Interviewer: How does a binder cover exposed nonpolar side chains without stranding the charges beside them? That is the problem at this largely helical site on bacterial large ribosomal subunit protein uL29.

The target sequence is: MKKSEVHKMSDAEMTEEVARLRKQLFELKCQAVTEKIENPRQLGNIKRDIARILTEQRQRQLQESK

The starting nanobody is: QVQLQESGGGLVQPGGSLTLSCAASGYTSRGLISGWFRQAPGKENEGVAAIETGDGLATYADSVKGRFTISRDNAKDTVYLRMNSLKPEDTAIYYCASGRRDRYSGRKEHYWGQGTQVTVSS

Computed backbone of the complex, before any changes:
Amino acid sequence: MKKSEVHKMSDAEMTEEVARLRKQLFELKCQAVTEKIENPRQLGNIKRDIARILTEQRQRQLQESK
Amino acid sequence: QVQLQESGGGLVQPGGSLTLSCAASGYTSRGLISGWFRQAPGKENEGVAAIETGDGLATYADSVKGRFTISRDNAKDTVYLRMNSLKPEDTAIYYCASGRRDRYSGRKEHYWGQGTQVTVSS
Repeated sequence: MKKSEVHKMSDAEMTEEVARLRKQLFELKCQAVTEKIENPRQLGNIKRDIARILTEQRQRQLQESK
Repeated sequence: QVQLQESGGGLVQPGGSLTLSCAASGYTSRGLISGWFRQAPGKENEGVAAIETGDGLATYADSVKGRFTISRDNAKDTVYLRMNSLKPEDTAIYYCASGRRDRYSGRKEHYWGQGTQVTVSS
């Protein structure tokens, strides 16, 4: 997910996307435990996307409180 | 040599609670992904919850979300599964498993416990 796409998301869309990504992360973590080696790049990408959305949410909260 | 030992299983009534423990020995927990899996009679093994050391992101199957909590005690190298609001459908053998999230060729990166029975019945 691109940074520009995150900036265009509503607060509700960001909350829903984080929930979707956390579910996907669960599935990949289970695969990593049960299979020998899978998708290490994908795990990192999902974590980075979650972090990008959480950062945008925090930035909006800080701007709102000004 | 890494060993995983589950404990805490047993018989409990519907609506009850149990806490499972998975103690690890023989390695450091750096970069480790740990999970709980279960197998009910006649069903395939399914993931229940998973957690990675250091990322702080506990994750769950939809069927247990809101009822189960996975956590880690880093000082004891122990992973817990707190199970609340237990249902008969939660009856299964519960397995603790651990591996690393990165690609590896060695089998030392994927470890399973022997399983502990959880039975939810009146």

Designer: Burying nonpolar surface is generally favorable, but taking a charge out of water is costly unless it finds a partner. All structures and outcomes here come from a prediction model, and real binding may differ. Numbering runs sequentially along each chain, without an antibody scheme.

Interviewer: What does Y104S do in the binder's CDR3 loop?

Designer: Y104 has no stable contact with the target, and the mutant comes out level in the prediction. Serine makes none either, which probably explains the tie. Tyrosine stays.

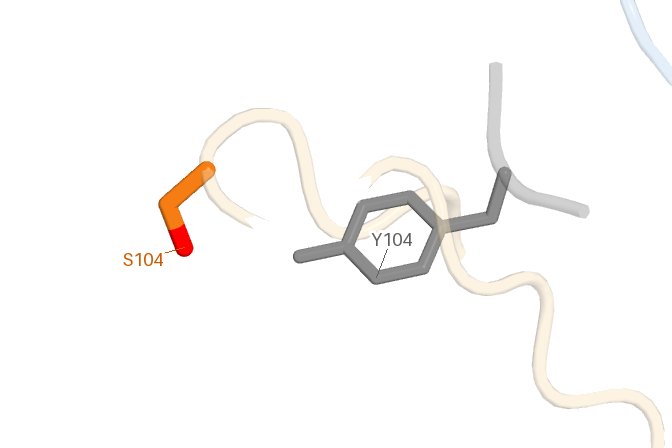
Y104S, with the old side chain gray and the new one orange; target residues, blue in close-ups, are too distant to appear. Only one of the repeated predictions is pictured each time, with dashes for its possible hydrogen bonds; only those that persist from model to model count as bonds in the text.

Interviewer: And E52D with L57F, in CDR2?

Designer: E52 forms a salt bridge with target K47, while L57 rests on target L25 and hydrogen-bonds through its backbone to target K29. The pair comes out behind the starting design, with no reliable pose. A shorter acid might reach poorly, or the ring might fit badly, but I cannot separate the two.

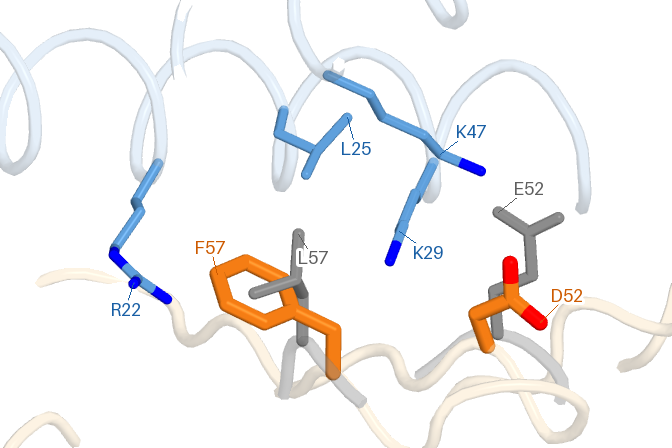
E52D and L57F, overlaid on the earlier pose beside target R22, L25, K29 and K47.

Interviewer: What about A50K with D55L, in the same loop?

Designer: A50 touches target K29, and D55 pairs with target K29 and K47. This mutant falls behind and cannot be placed confidently. Adding a positive charge and removing a negative one near lysines plausibly hurts.

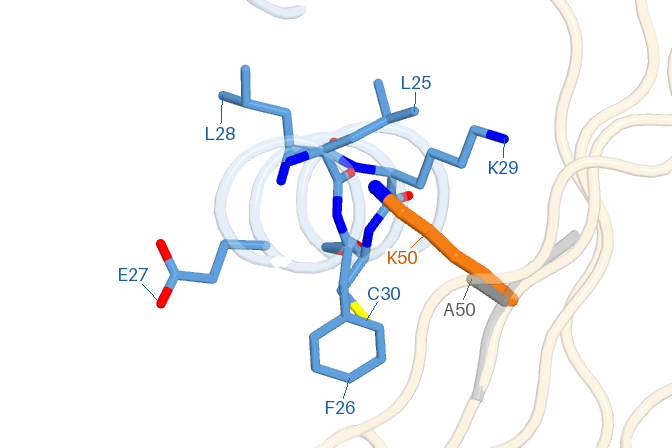
A50K, overlaid on the earlier pose near target F26, K29 and C30.

Interviewer: How does L57P fare alone?

Designer: It replaces the leucine that contacts target L25 and K29, and the prediction puts it behind. No trustworthy pose emerges; proline may restrict the loop's shape. The starting design remains the best so far.

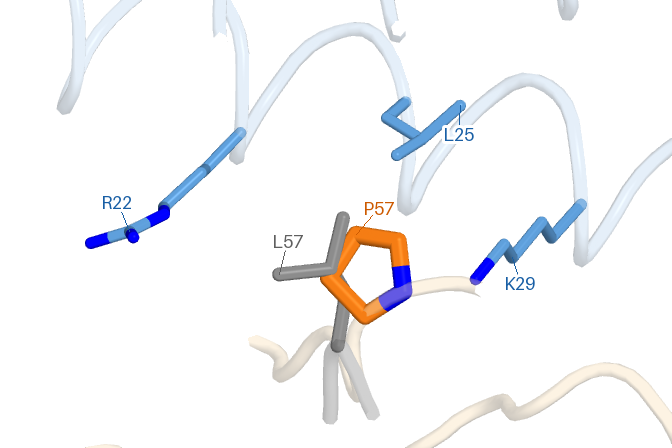
L57P beside target R22, L25 and K29.

Interviewer: Suppose T59D in CDR2 comes with H110N in CDR3?

Designer: T59 lies against target L25 and F26; H110 touches target E35 and hydrogen-bonds to the backbone of target V33. The mutant comes out ahead, and both substitutions carry forward. D59 keeps that packing and adds salt bridges to target R22 and K29, while N110 bonds to the backbone of target E35. Binder R101 gains a bridge to target E38, though binder D55 loses its bridge to K29. Better charge pairing is a likely reason, but neither substitution is isolated.

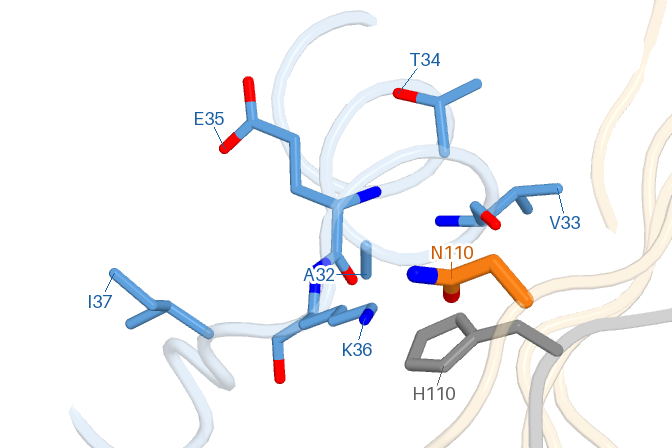
H110N beside the target stretch from A32 to I37.

Interviewer: What happens with K108L in CDR3?

Designer: K108 hydrogen-bonds to the target backbone at A32 and E35 and touches target E38. Leucine comes out behind the best design so far, so it is not kept. It rests against target E35 and K36, but its side chain cannot hydrogen-bond, and binder R101 loses its bridge to E38. Those polar losses probably outweigh the packing.

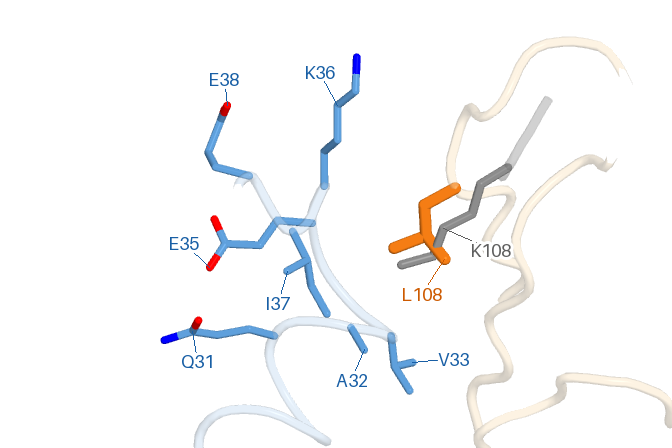
K108L near target A32, E35, K36 and E38.

Interviewer: And A50V with D59E?

Designer: A50 touches target K29, and D59 bridges target R22 and K29. The prediction is about even, so neither is adopted. V50 additionally reaches target F26 and C30, but E59 loses the K29 bridge and binder L57 its backbone bond. Gains and losses may cancel.

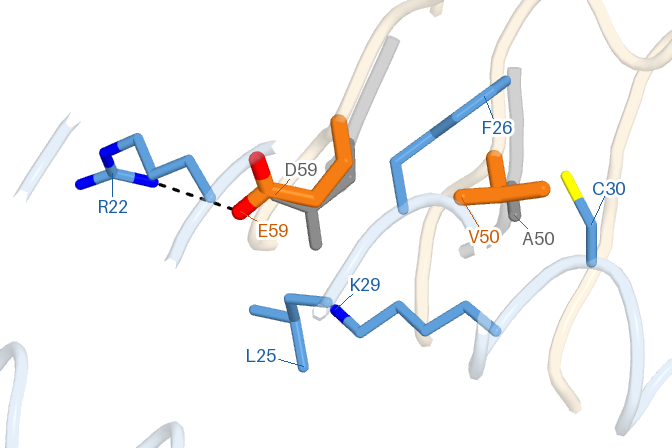
A50V and D59E with target R22, L25, F26, K29 and C30.

Interviewer: What about S34N in CDR1 with E52K?

Designer: S34 only grazes target V33, whereas E52 now bridges target K29 and K47. This mutant lands far behind, without a dependable pose. A lysine facing two lysines suggests repulsion, although N34 may contribute.

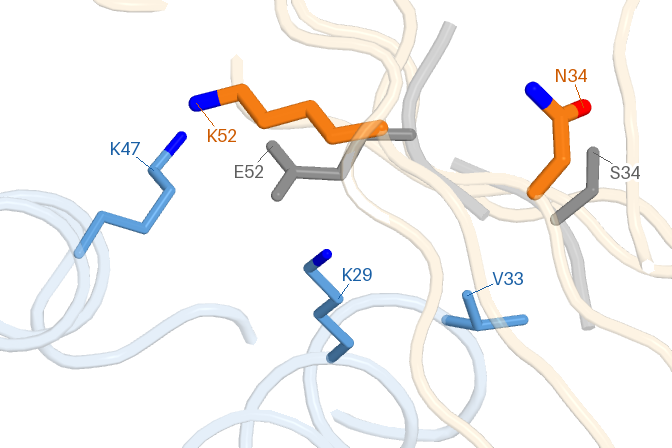
S34N and E52K with target K29, V33 and K47.

Interviewer: How do I33V in CDR1 and L57Y do together?

Designer: I33 sits against target K29, A32 and V33, and L57 supplies its backbone bond to K29. Together they come out behind. Y57 adds a hydrogen bond to target R22 and packing on target R22, L25 and K47, while V33 in the binder no longer reaches K29. That loss may matter, but the contacts do not clearly explain the result.

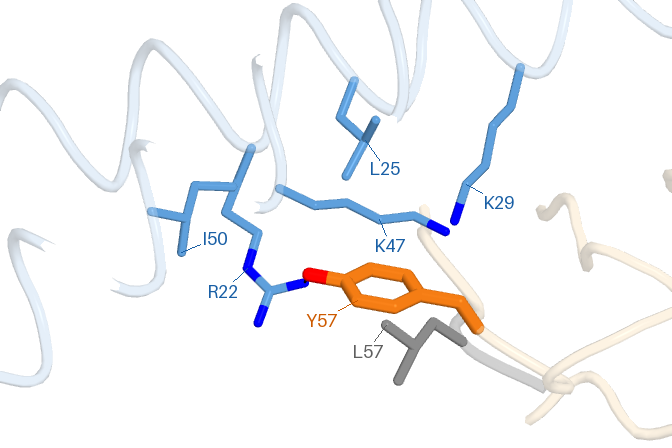
L57Y among target R22, L25, K29, K47 and I50.

Interviewer: And I33F by itself?

Designer: The isoleucine covers target K29, A32 and V33, and phenylalanine finishes level with it. The ring keeps those contacts and reaches target L43, while binder E52 stops packing against K29. Extra bulk seems tolerated without benefit, so I33 stays.

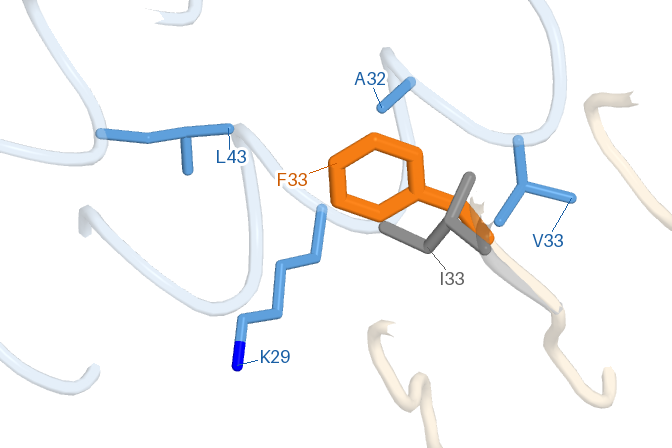
I33F with target K29, A32, V33 and L43.

Interviewer: What does L57D do?

Designer: L57 offers just its backbone bond to target K29. Aspartate comes out ahead in the prediction and is kept. It preserves that bond, forms salt bridges with target R22 and K29, and touches target K47. An acid apparently suits these basic surroundings better than leucine does.

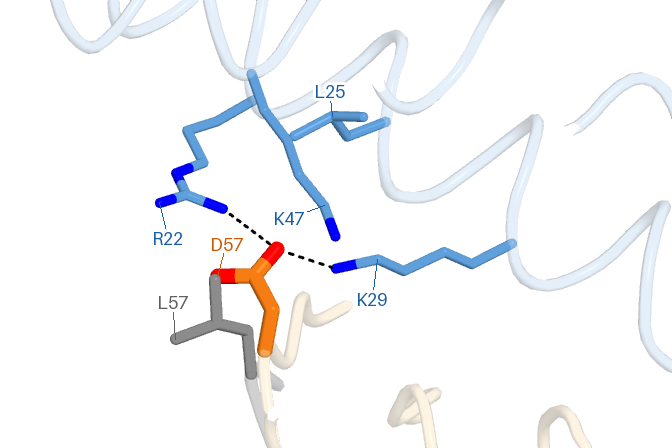
L57D with target R22, L25, K29 and K47.

Interviewer: What about I33P?

Designer: I33 still lies against target K29, A32 and V33. The mutant drops far behind. Proline retains only A32, and binder D55 and D57 lose their salt bridges. Its small, rigid ring may disturb both the local packing and the placement of neighboring CDR2.

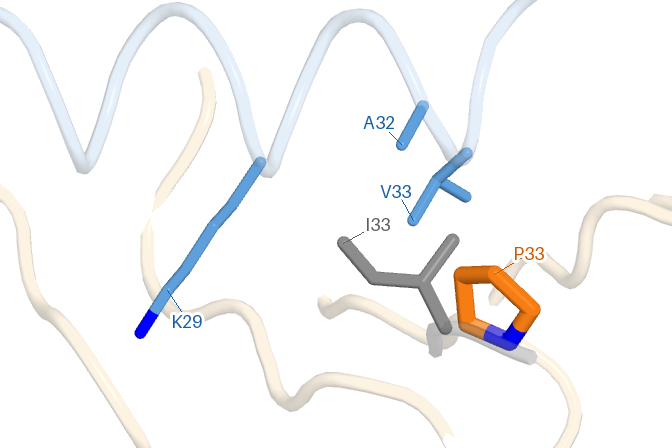
I33P beside target K29, A32 and V33.

Interviewer: And G99L in CDR3?

Designer: G99 makes only glancing contact with target V33. Leucine comes out ahead and joins the best design so far. It lies against target A32, V33, K36 and E38, probably filling space that glycine leaves empty. Binder N110 gains a bond to the backbone of V33, while a few contacts go, including binder K108's bond to A32.

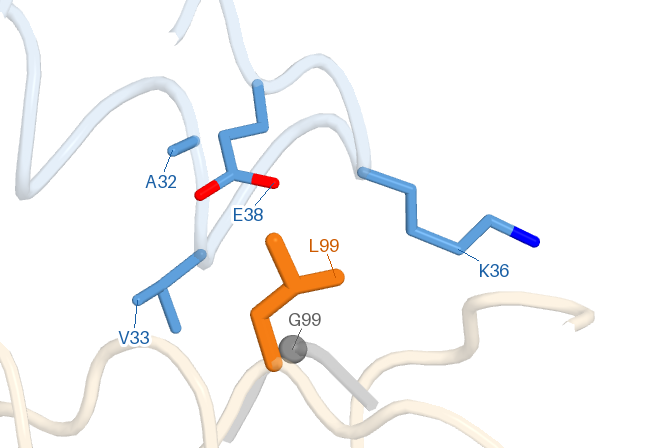
G99L with target A32, V33, K36 and E38.

Interviewer: How about S29F in CDR1 with R103L in CDR3?

Designer: Neither original residue contacts the target consistently. The prediction is essentially unchanged, presumably because neither replacement does so either. Both are left out.

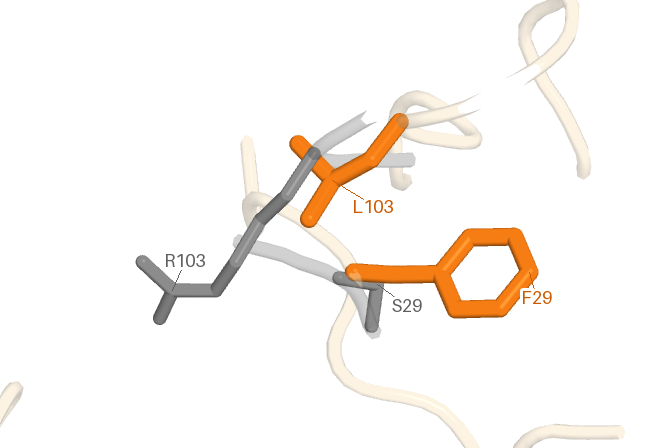
S29F and R103L, with no target residue near enough to draw.

Interviewer: What does L32Y do in CDR1?

Designer: L32 just brushes target E38. This mutant ties with the best design so far and is not adopted. Tyrosine finds no lasting contact, suggesting a peripheral position.

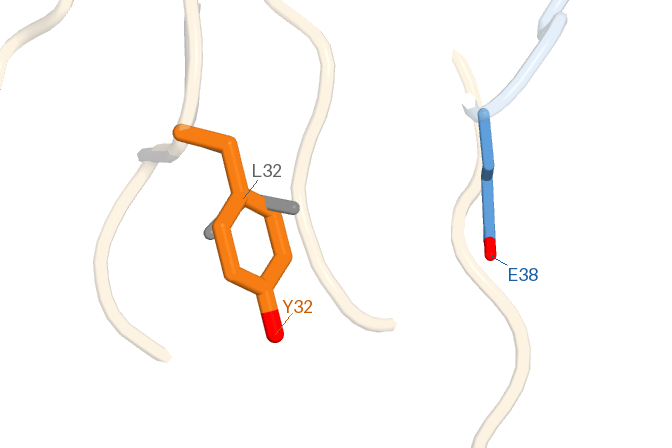
L32Y near target E38.

Interviewer: And T28S in CDR1 together with K108L?

Designer: T28 has no regular target partner, and K108 now forms a salt bridge with target E38. The pair comes out ahead, and both are kept. S28 stays off the interface, L108 rests on target I37 and E38, and binder R101 takes over the bridge to E38.

Earlier, K108L removes backbone bonds and costs R101 that bridge. With D57 and L99 present, the lysine may be easier to spare, although a contribution from T28S cannot be excluded.

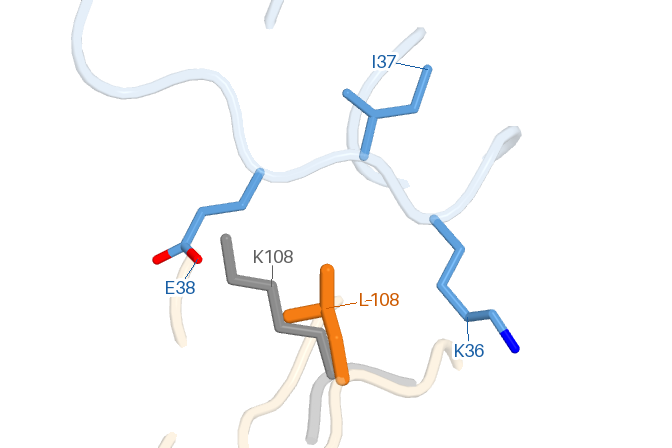
K108L with target K36, I37 and E38.

Interviewer: What happens with L99D?

Designer: L99 covers target A32, V33 and K36. The prediction puts aspartate far behind, so leucine stays. D99 scarcely reaches A32; it probably gives up the packing while placing a charge beside nonpolar surface.

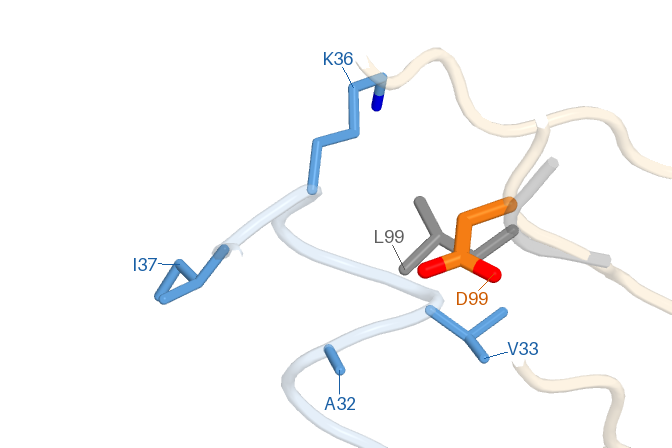
L99D near target A32, V33, K36 and I37.

Interviewer: Which design is best overall?

Designer: The one carrying T28S, L57D, T59D, G99L, K108L and H110N. It comes out far ahead of the start in the prediction, with a confidently modelled interface.

Its sequence is: QVQLQESGGGLVQPGGSLTLSCAASGYSSRGLISGWFRQAPGKENEGVAAIETGDGDADYADSVKGRFTISRDNAKDTVYLRMNSLKPEDTAIYYCASLRRDRYSGRLENYWGQGTQVTVSS

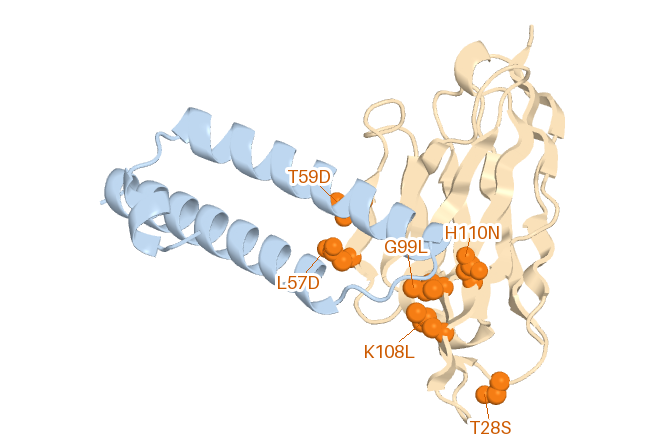
The whole complex, with the target pale blue, the binder pale orange and the substituted side chains as orange spheres.

Interviewer: So what does this target want from a binder?

Designer: The predictions favor an acidic CDR2, with E52, D55, D57 and D59 facing the cluster of target R22, K29 and K47. Beside it they favor nonpolar cover: binder I33 and L99 around target V33, and L108 against target I37, though that leucine comes out ahead only alongside other substitutions. Framework F37, A61 and W112 add packing, while binder D62, R101 and E109 pair with target K23, E38 and K36 respectively; none of these is tested by substitution. Binder N110 supplies hydrogen bonds to the target backbone.

The predictions disfavor proline at binder positions 33 and 57 and aspartate at 99. Lysine at 50 or 52 also looks unwise, though that evidence comes from paired substitutions. Changes confined to the fringe make little difference. The favored binder puts acids where they can reach the basic cluster and nonpolar side chains over target A32 and V33.